Scientist: The target is an AtuA-like ferredoxin-fold domain-containing protein from Pseudomonadota: MNPPLIAIPLYRLAHSRSGDKGDISNLSLIAWDPECYEALAAQVTEARVAAWFAYRNPRRVTRYTLPTLHAMNFVLEGVLDGGVNDALNLDTHGKSLSFRLLDMTVEVSPALAGRLPDIPGDRPAAA

The starting design is a 78-residue minibinder: DVLNEIIDLFVFVALYRGFNGKTEEELFSILKKEFLTFIENNKELSELDKKHLRIESDAIIKMVIEQAKELKRKLEAQ

Co-folded model of the target and the binder:
């Protein structure tokens, strides 16, 4: 018998950053390890992300995955009100759609949840 | 353009996990292999597009690594 799953926010499983261009936002999920990736890949679907951002009225949401790198990207077309810089966004002030994405939840085993950090992963691994 | 968006993902992967005990040459090899796998499996790319991307893959992955280094320096200066 499997133990009951618990809901946790995505920021416990992954980094997320945006690369915004024009009215398009691309939102990454870079899982901390393979188990986190498998949970994200199974549960953070195109349909869920489209529903999560429905208030922005996206024209199209597309998911791309890099399974061996435990990472994925969502391209959200038509979600930004005006043009934004073509630079990668490292801003942590909560205006980025990547912070909104990280508030979604997924269901994981208590064992996985128990070993995950509570701090949002917005800093790179030390060199 | 979907390719530009996936390139951004490669930059963030390189930034967050690429320097975790790997030489730059090891990182280049890993990223190139994954990039080529991605383009070969992409059903929206024509065979001509795939051929061009194979030829450009070294330059693309070199650019990815250089952008990740630049972002890393930027974060460390904060």
């Amino acid at each position: 018998m499997n133990p009951p799953l618990i809901a946790i926010p995505l920021y416990r499983l992954a980094h997320s950053r945006s690369g915004d261009k024009g009215d398009i936002s691309n939102l990454s999920l870079i899982a901390w390890d393979p188990e986190c990736y498998e949970a994200l890949a199974a549960q953070v679907t195109e349909a869920r992300v489209a529903a999560w951002f429905a208030y922005r009225n996206p024209r199209r949401v597309t998911r791309y995955t890099l399974p061996t790198l435990h990472a994925m990207n969502f391209v959200l077309e038509g979600v930004l009100d005006g043009g934004v810089n073509d630079a990668l966004n490292l801003d942590t002030h909560g205006k980025s759609l990547s912070f909104r994405l990280l508030d979604m939840t997924v269901e994981v085993s208590p064992a996985l949840a128990g070993r995950l950090p509570d701090i949002p992963g917005d800093r790179p691994a030390a060199a | 353009d979907v390719l530009n968006e996936i390139i951004d993902l490669f930059v963030f992967v390189a930034l967050y996990r690429g320097f975790n005990g790997k030489t730059e040459e090891e990182l280049f090899s890993i990223l190139k292999k994954e990039f080529l796998t991605f383009i070969e499996n992409n059903k929206e790319l024509s065979e001509l597009d795939k051929k061009h991307l194979r030829i450009e893959s070294d330059a693309i992955i070199k650019m990815v690594i250089e952008q990740a280094k630049e972002l890393k320096r930027k974060l460390e200066a904060q």

How does it sit on the target?

Colleague: It has three helices, but no placement we can trust. The structures and effects we discuss are computed by a structural model, so they are plausible but unconfirmed by experiment.

Scientist: What does F12M, in the binder's first helix, do?

Colleague: It is predicted to be harmless, with no real gain, so the starting design remains the current lead. Met12 rests against target Arg17, but there is no reliable placement of Phe12 for comparison.

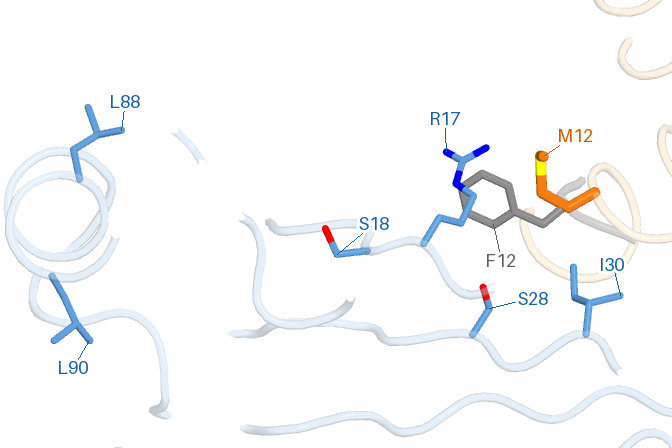
F12M, with the old side chain gray, the new one orange, and target residues including Arg17, Ser28 and Ile30 blue. These views use one predicted model apiece and draw its polar contacts as dashes; a bond that most other predictions lack is treated as absent in the text.

Scientist: And R17K, on the same helix?

Colleague: The modelled interaction gets stronger, and this mutant becomes the current lead. Binder Lys17 lies against target Ile30 and hydrogen-bonds to His70 and the backbones of Ala31 and Leu69. Its compact charged tip may fit there better than arginine's broad one, though the arginine's contacts are unknown.

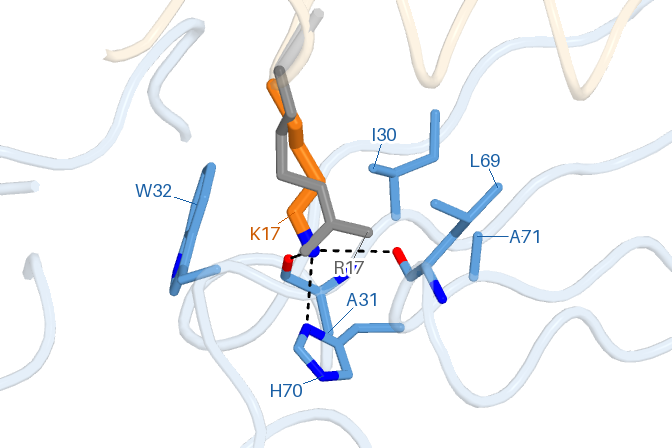
R17K with target Ile30, Ala31, Leu69 and His70.

Scientist: What about E34K, in the second helix?

Colleague: It is predicted to be very damaging. Binder Glu34 hydrogen-bonds to target Thr68 and touches Leu69, whereas the mutant has no dependable placement. Lysine's side chain cannot accept a hydrogen bond, which may be the trouble.

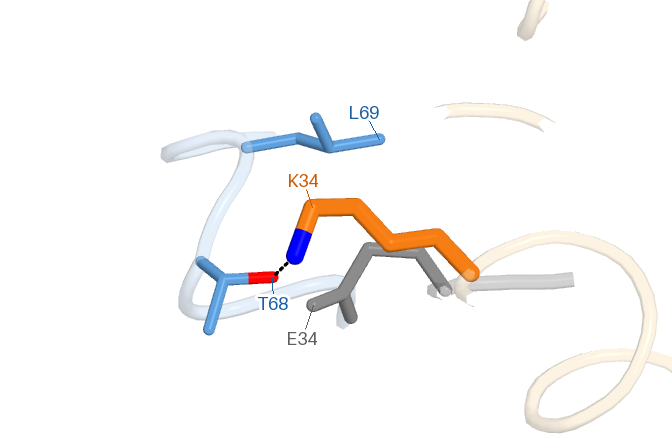
E34K with target Thr68 and Leu69.

Scientist: And E76D, in the third helix?

Colleague: The modelled interaction is essentially unchanged, so the swap is not kept. Neither acid makes lasting contact with the target.

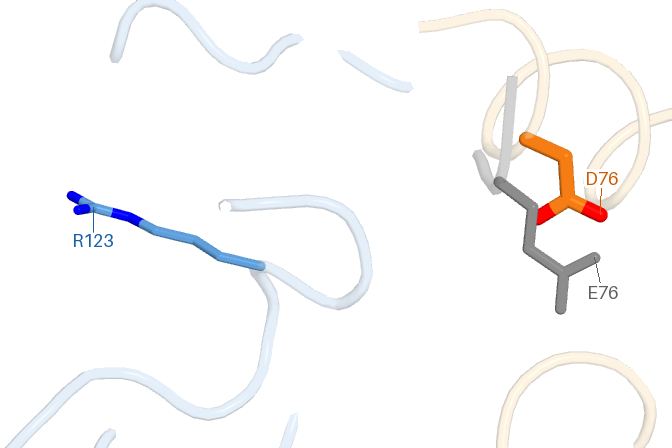
E76D with target Arg123.

Scientist: How does L9F, in the first helix, fare?

Colleague: The modelled interaction gets much stronger, and Phe9 joins Lys17 in the current lead. Leucine touches target Leu66, Met72 and Asn73; phenylalanine keeps those and adds Ser28 and Ala71, probably covering these strands more fully. The binder also shifts. Its Val13 gains target Leu66 and Ala71, and its Glu5 trades Val75 for Gly19, while its Val2 and Asp8 leave target Tyr64 and Leu88, respectively.

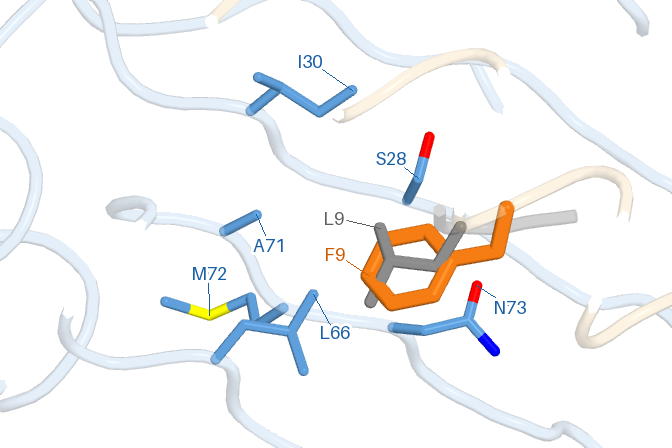
L9F with target Ser28, Leu66, Ala71, Met72 and Asn73.

Scientist: What happens with E44D, in a binder loop?

Colleague: That swap is predicted to be harmful. Glu44 leans on target Tyr64 and hydrogen-bonds to it. The shorter aspartate exchanges this for a salt bridge with target Arg60, and both acids sit near the target's negative Glu77. Binder Lys43 also ends up near the like-charged Arg60, so repulsion and the lost tyrosine contact may outweigh the bridge.

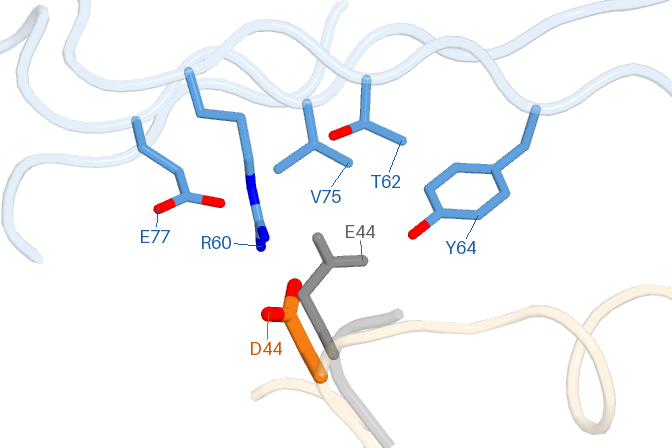
E44D with target Arg60, Tyr64 and Glu77.

Scientist: Suppose E5V in the first helix comes with F38L in the second?

Colleague: The modelled interaction gets much weaker. Binder position 5 keeps target Asn26 but trades Gly19 for Val75, while Leu38 touches target Tyr64 and Leu66 as Phe38 does. The binder shifts, separating its Val13 from target Ile30 and its Glu34 from Leu69 and the Thr68 backbone. Those losses may matter, but neither swap can be blamed alone.

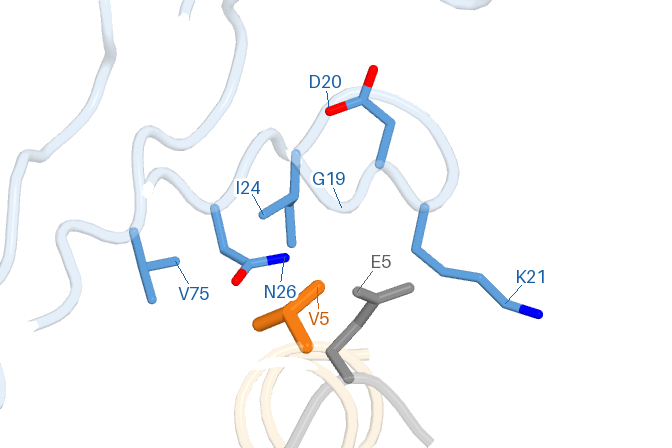
E5V with target Gly19, Asn26 and Val75.

Scientist: And K74E, in the third helix?

Colleague: The charge reversal is predicted to be tolerated, leaving things about level, and the current lead stands. Neither side chain engages the target consistently.

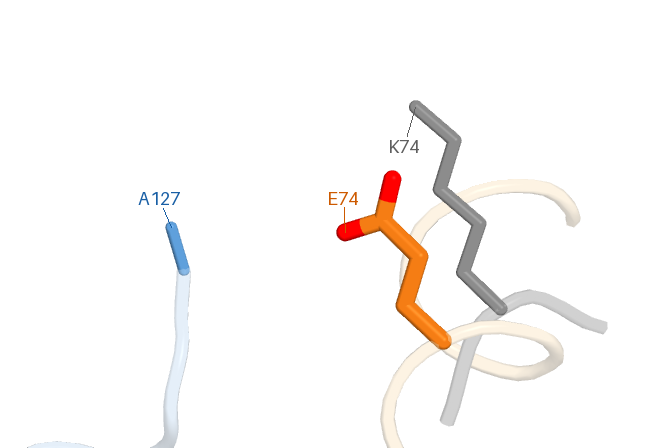
K74E with target Ala127.

Scientist: What does E5S do?

Colleague: It weakens the modelled interaction. Binder Glu5 rests against target Gly19 and Asn26, and serine hydrogen-bonds to Asn26 and the Gly19 backbone. The cost may lie elsewhere, as binder Val13, Lys17 and Glu34 lose touch with target Ala71, Leu69 and Leu66, respectively.

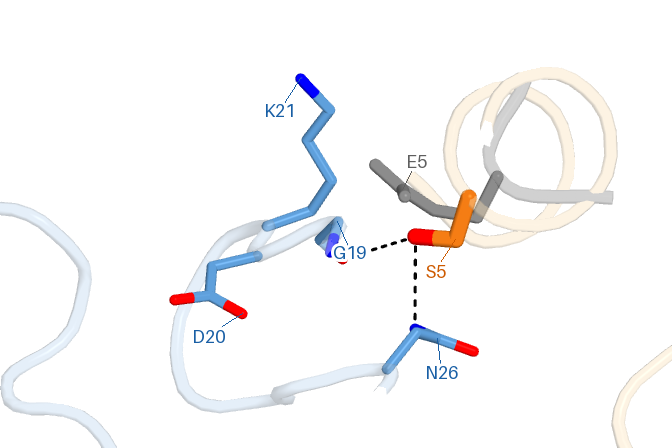
E5S with target Gly19 and Asn26.

Scientist: How about K43M, in the loop?

Colleague: It is predicted to be very harmful. Binder Lys43 hydrogen-bonds through its backbone to target Tyr64, while methionine only grazes Thr62 and Tyr64. Binder Glu44 loses its bond to Tyr64 too. Methionine has the same backbone groups, so the swap may alter how the loop lies.

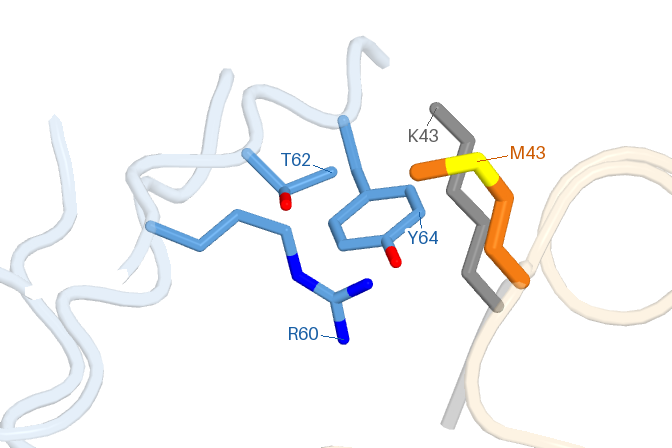
K43M with target Arg60, Thr62 and Tyr64.

Scientist: And V13Q in the first helix, together with N20I in a loop?

Colleague: The modelled interaction gets far weaker, and the binder's placement becomes uncertain. Its Val13 normally nestles among target Ile30, Leu66, Leu69 and Ala71, while its Asn20 has no regular partner. Polar glutamine plausibly suits that greasy patch poorly, but the swaps' effects cannot be separated.

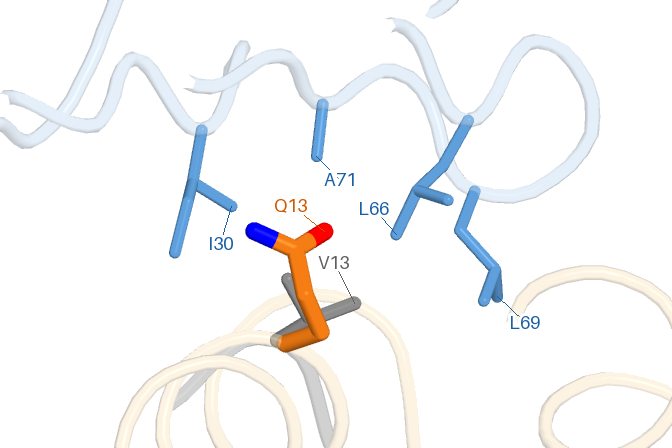
V13Q, laid onto the earlier design's pose, with target Ile30, Leu66, Leu69 and Ala71.

Scientist: What comes of K17I?

Colleague: This swap is predicted to be highly damaging. In the current lead, Lys17 touches target Ile30, Leu69 and His70 and hydrogen-bonds to the Ala31 and Trp32 backbones. Isoleucine retains only Leu69, and binder Glu5 and Val13 lose contacts too. The site seems to favor lysine's reach and amino tip.

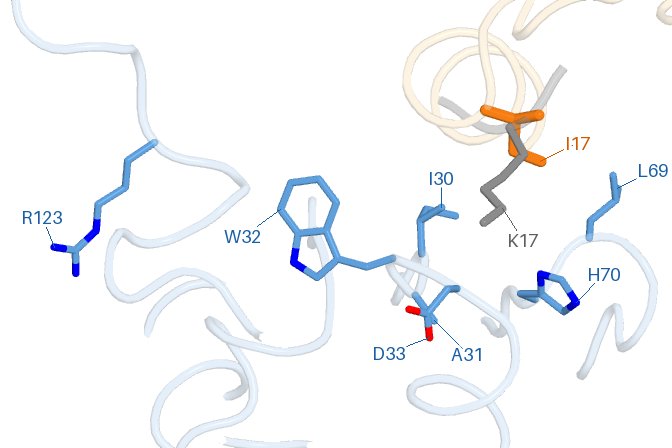
K17I with target Ile30, Ala31, Trp32, Leu69 and His70.

Scientist: What about F9L with E34P?

Colleague: Together they make the modelled interaction much weaker. Binder Leu9 gives up target Ser28, Ala71 and Met72, and Pro34 keeps target Leu69 but loses Leu66 and the bonds to Thr68. Binder Tyr16 gains a bond to target Arg17, apparently too little to compensate. Undoing L9F probably costs something, and proline may distort the second helix, but their shares are unknown.

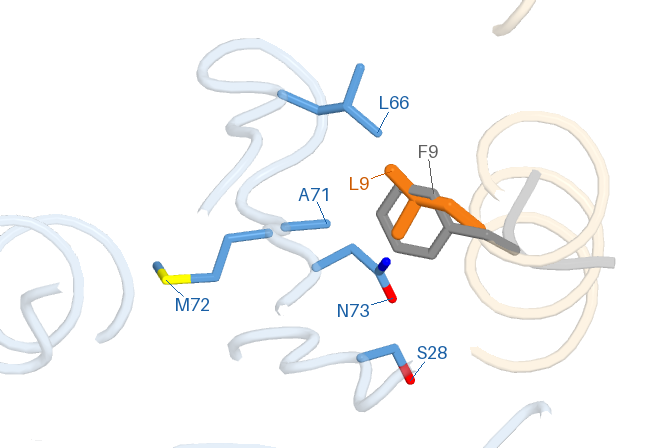
F9L with target Ser28, Leu66, Ala71, Met72 and Asn73.

Scientist: And F38Q?

Colleague: It is predicted to be severely harmful. Binder Phe38 lies against target Tyr64 and Leu66, but with glutamine the binder cannot be placed reliably. A polar amide is probably a poor substitute for a ring on that hydrophobic surface.

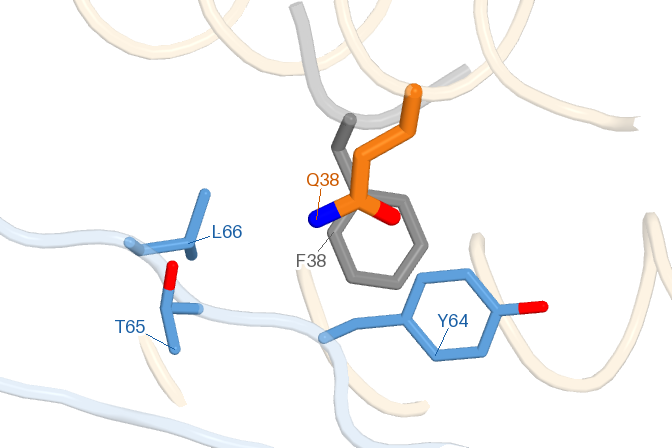
F38Q with target Tyr64, Thr65 and Leu66.

Scientist: How does E5V do alongside F12N?

Colleague: The pair is predicted to be advantageous, and both enter the current lead. Where binder Phe12 simply touches target Arg17, Asn12 contacts and hydrogen-bonds to Arg17 and Ser28. Binder Val5 keeps target Asn26 but loses Gly19. Binder Asn4, Asp8 and Tyr16 gain target Lys21, Asn26 and Arg17, respectively, although binder Phe9 and Val13 shed some packing. A small amide may suit this polar patch, but neither swap appears alone, so the credit belongs to the pair.

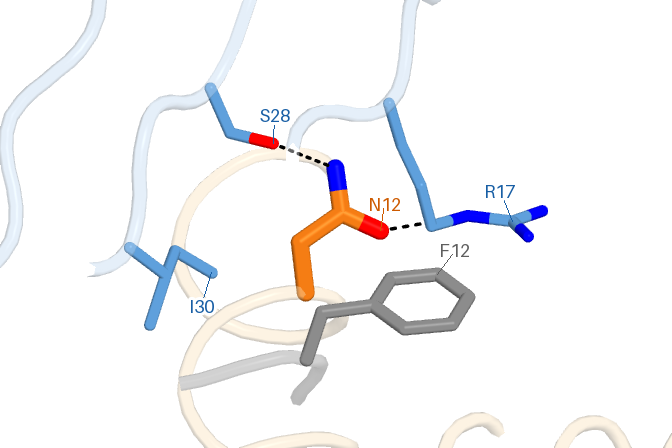
F12N with target Arg17, Ser28 and Ile30.

Scientist: What does E44L do?

Colleague: The modelled interaction gets much weaker. In the current lead, Glu44 forms a salt bridge with target Arg60, whereas leucine merely brushes Arg60 and Tyr64. Since aspartate also falls short, both charge and length probably matter.

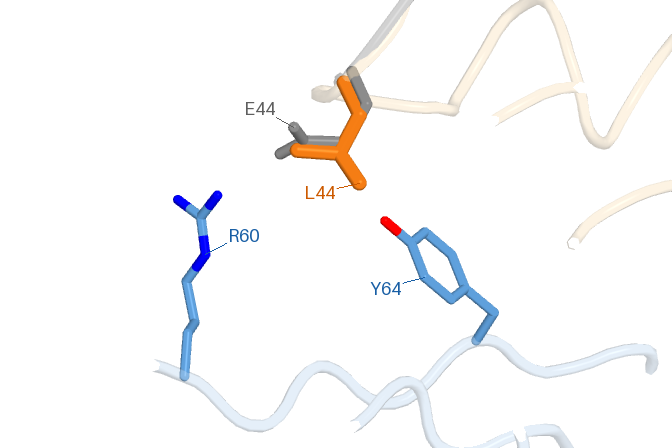
E44L with target Arg60 and Tyr64.

Scientist: Which design comes out best overall?

Colleague: The mutant carrying E5V, L9F, F12N and R17K. Its modelled interaction is much stronger than the starting design's, and its interface is confidently predicted.

Its sequence is: DVLNVIIDFFVNVALYKGFNGKTEEELFSILKKEFLTFIENNKELSELDKKHLRIESDAIIKMVIEQAKELKRKLEAQ

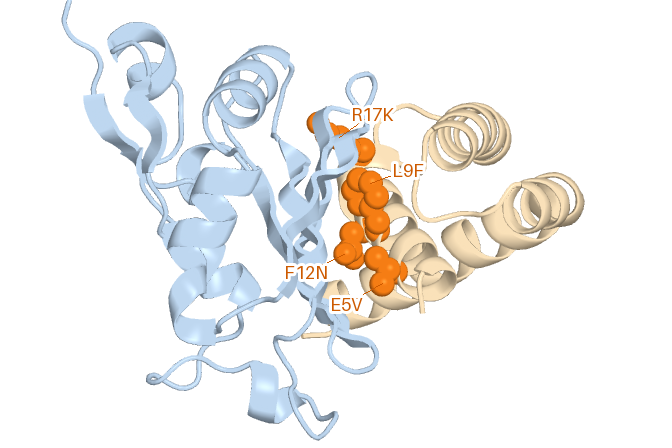
The final complex, with the target pale blue, the binder pale orange, and side chains that differ from the start as orange spheres.

Scientist: So what does this target want from a binder?

Colleague: The predictions favor a hydrophobic centre: an aromatic ring at binder position 9 against target Leu66, Ala71, Met72 and Asn73, another at 38 against Tyr64 and Leu66, and probably a small nonpolar residue at 13 beside Leu69.

Around that, they favor well-fitted polar groups: lysine at binder position 17 for the target's Ala31 and Trp32 backbones, glutamate at 34 for Thr68, and glutamate at 44 for Arg60, with binder Lys43 retained. Binder Val5 and Asn12 are favored together, facing target Asn26, Arg17 and Ser28.

They disfavor lysine at binder position 34, glutamine at 38, serine at 5, aspartate at 44, and the greasy replacements at 17, 43 and 44. The swaps at 74 and 76, away from the interface, are predicted to change little.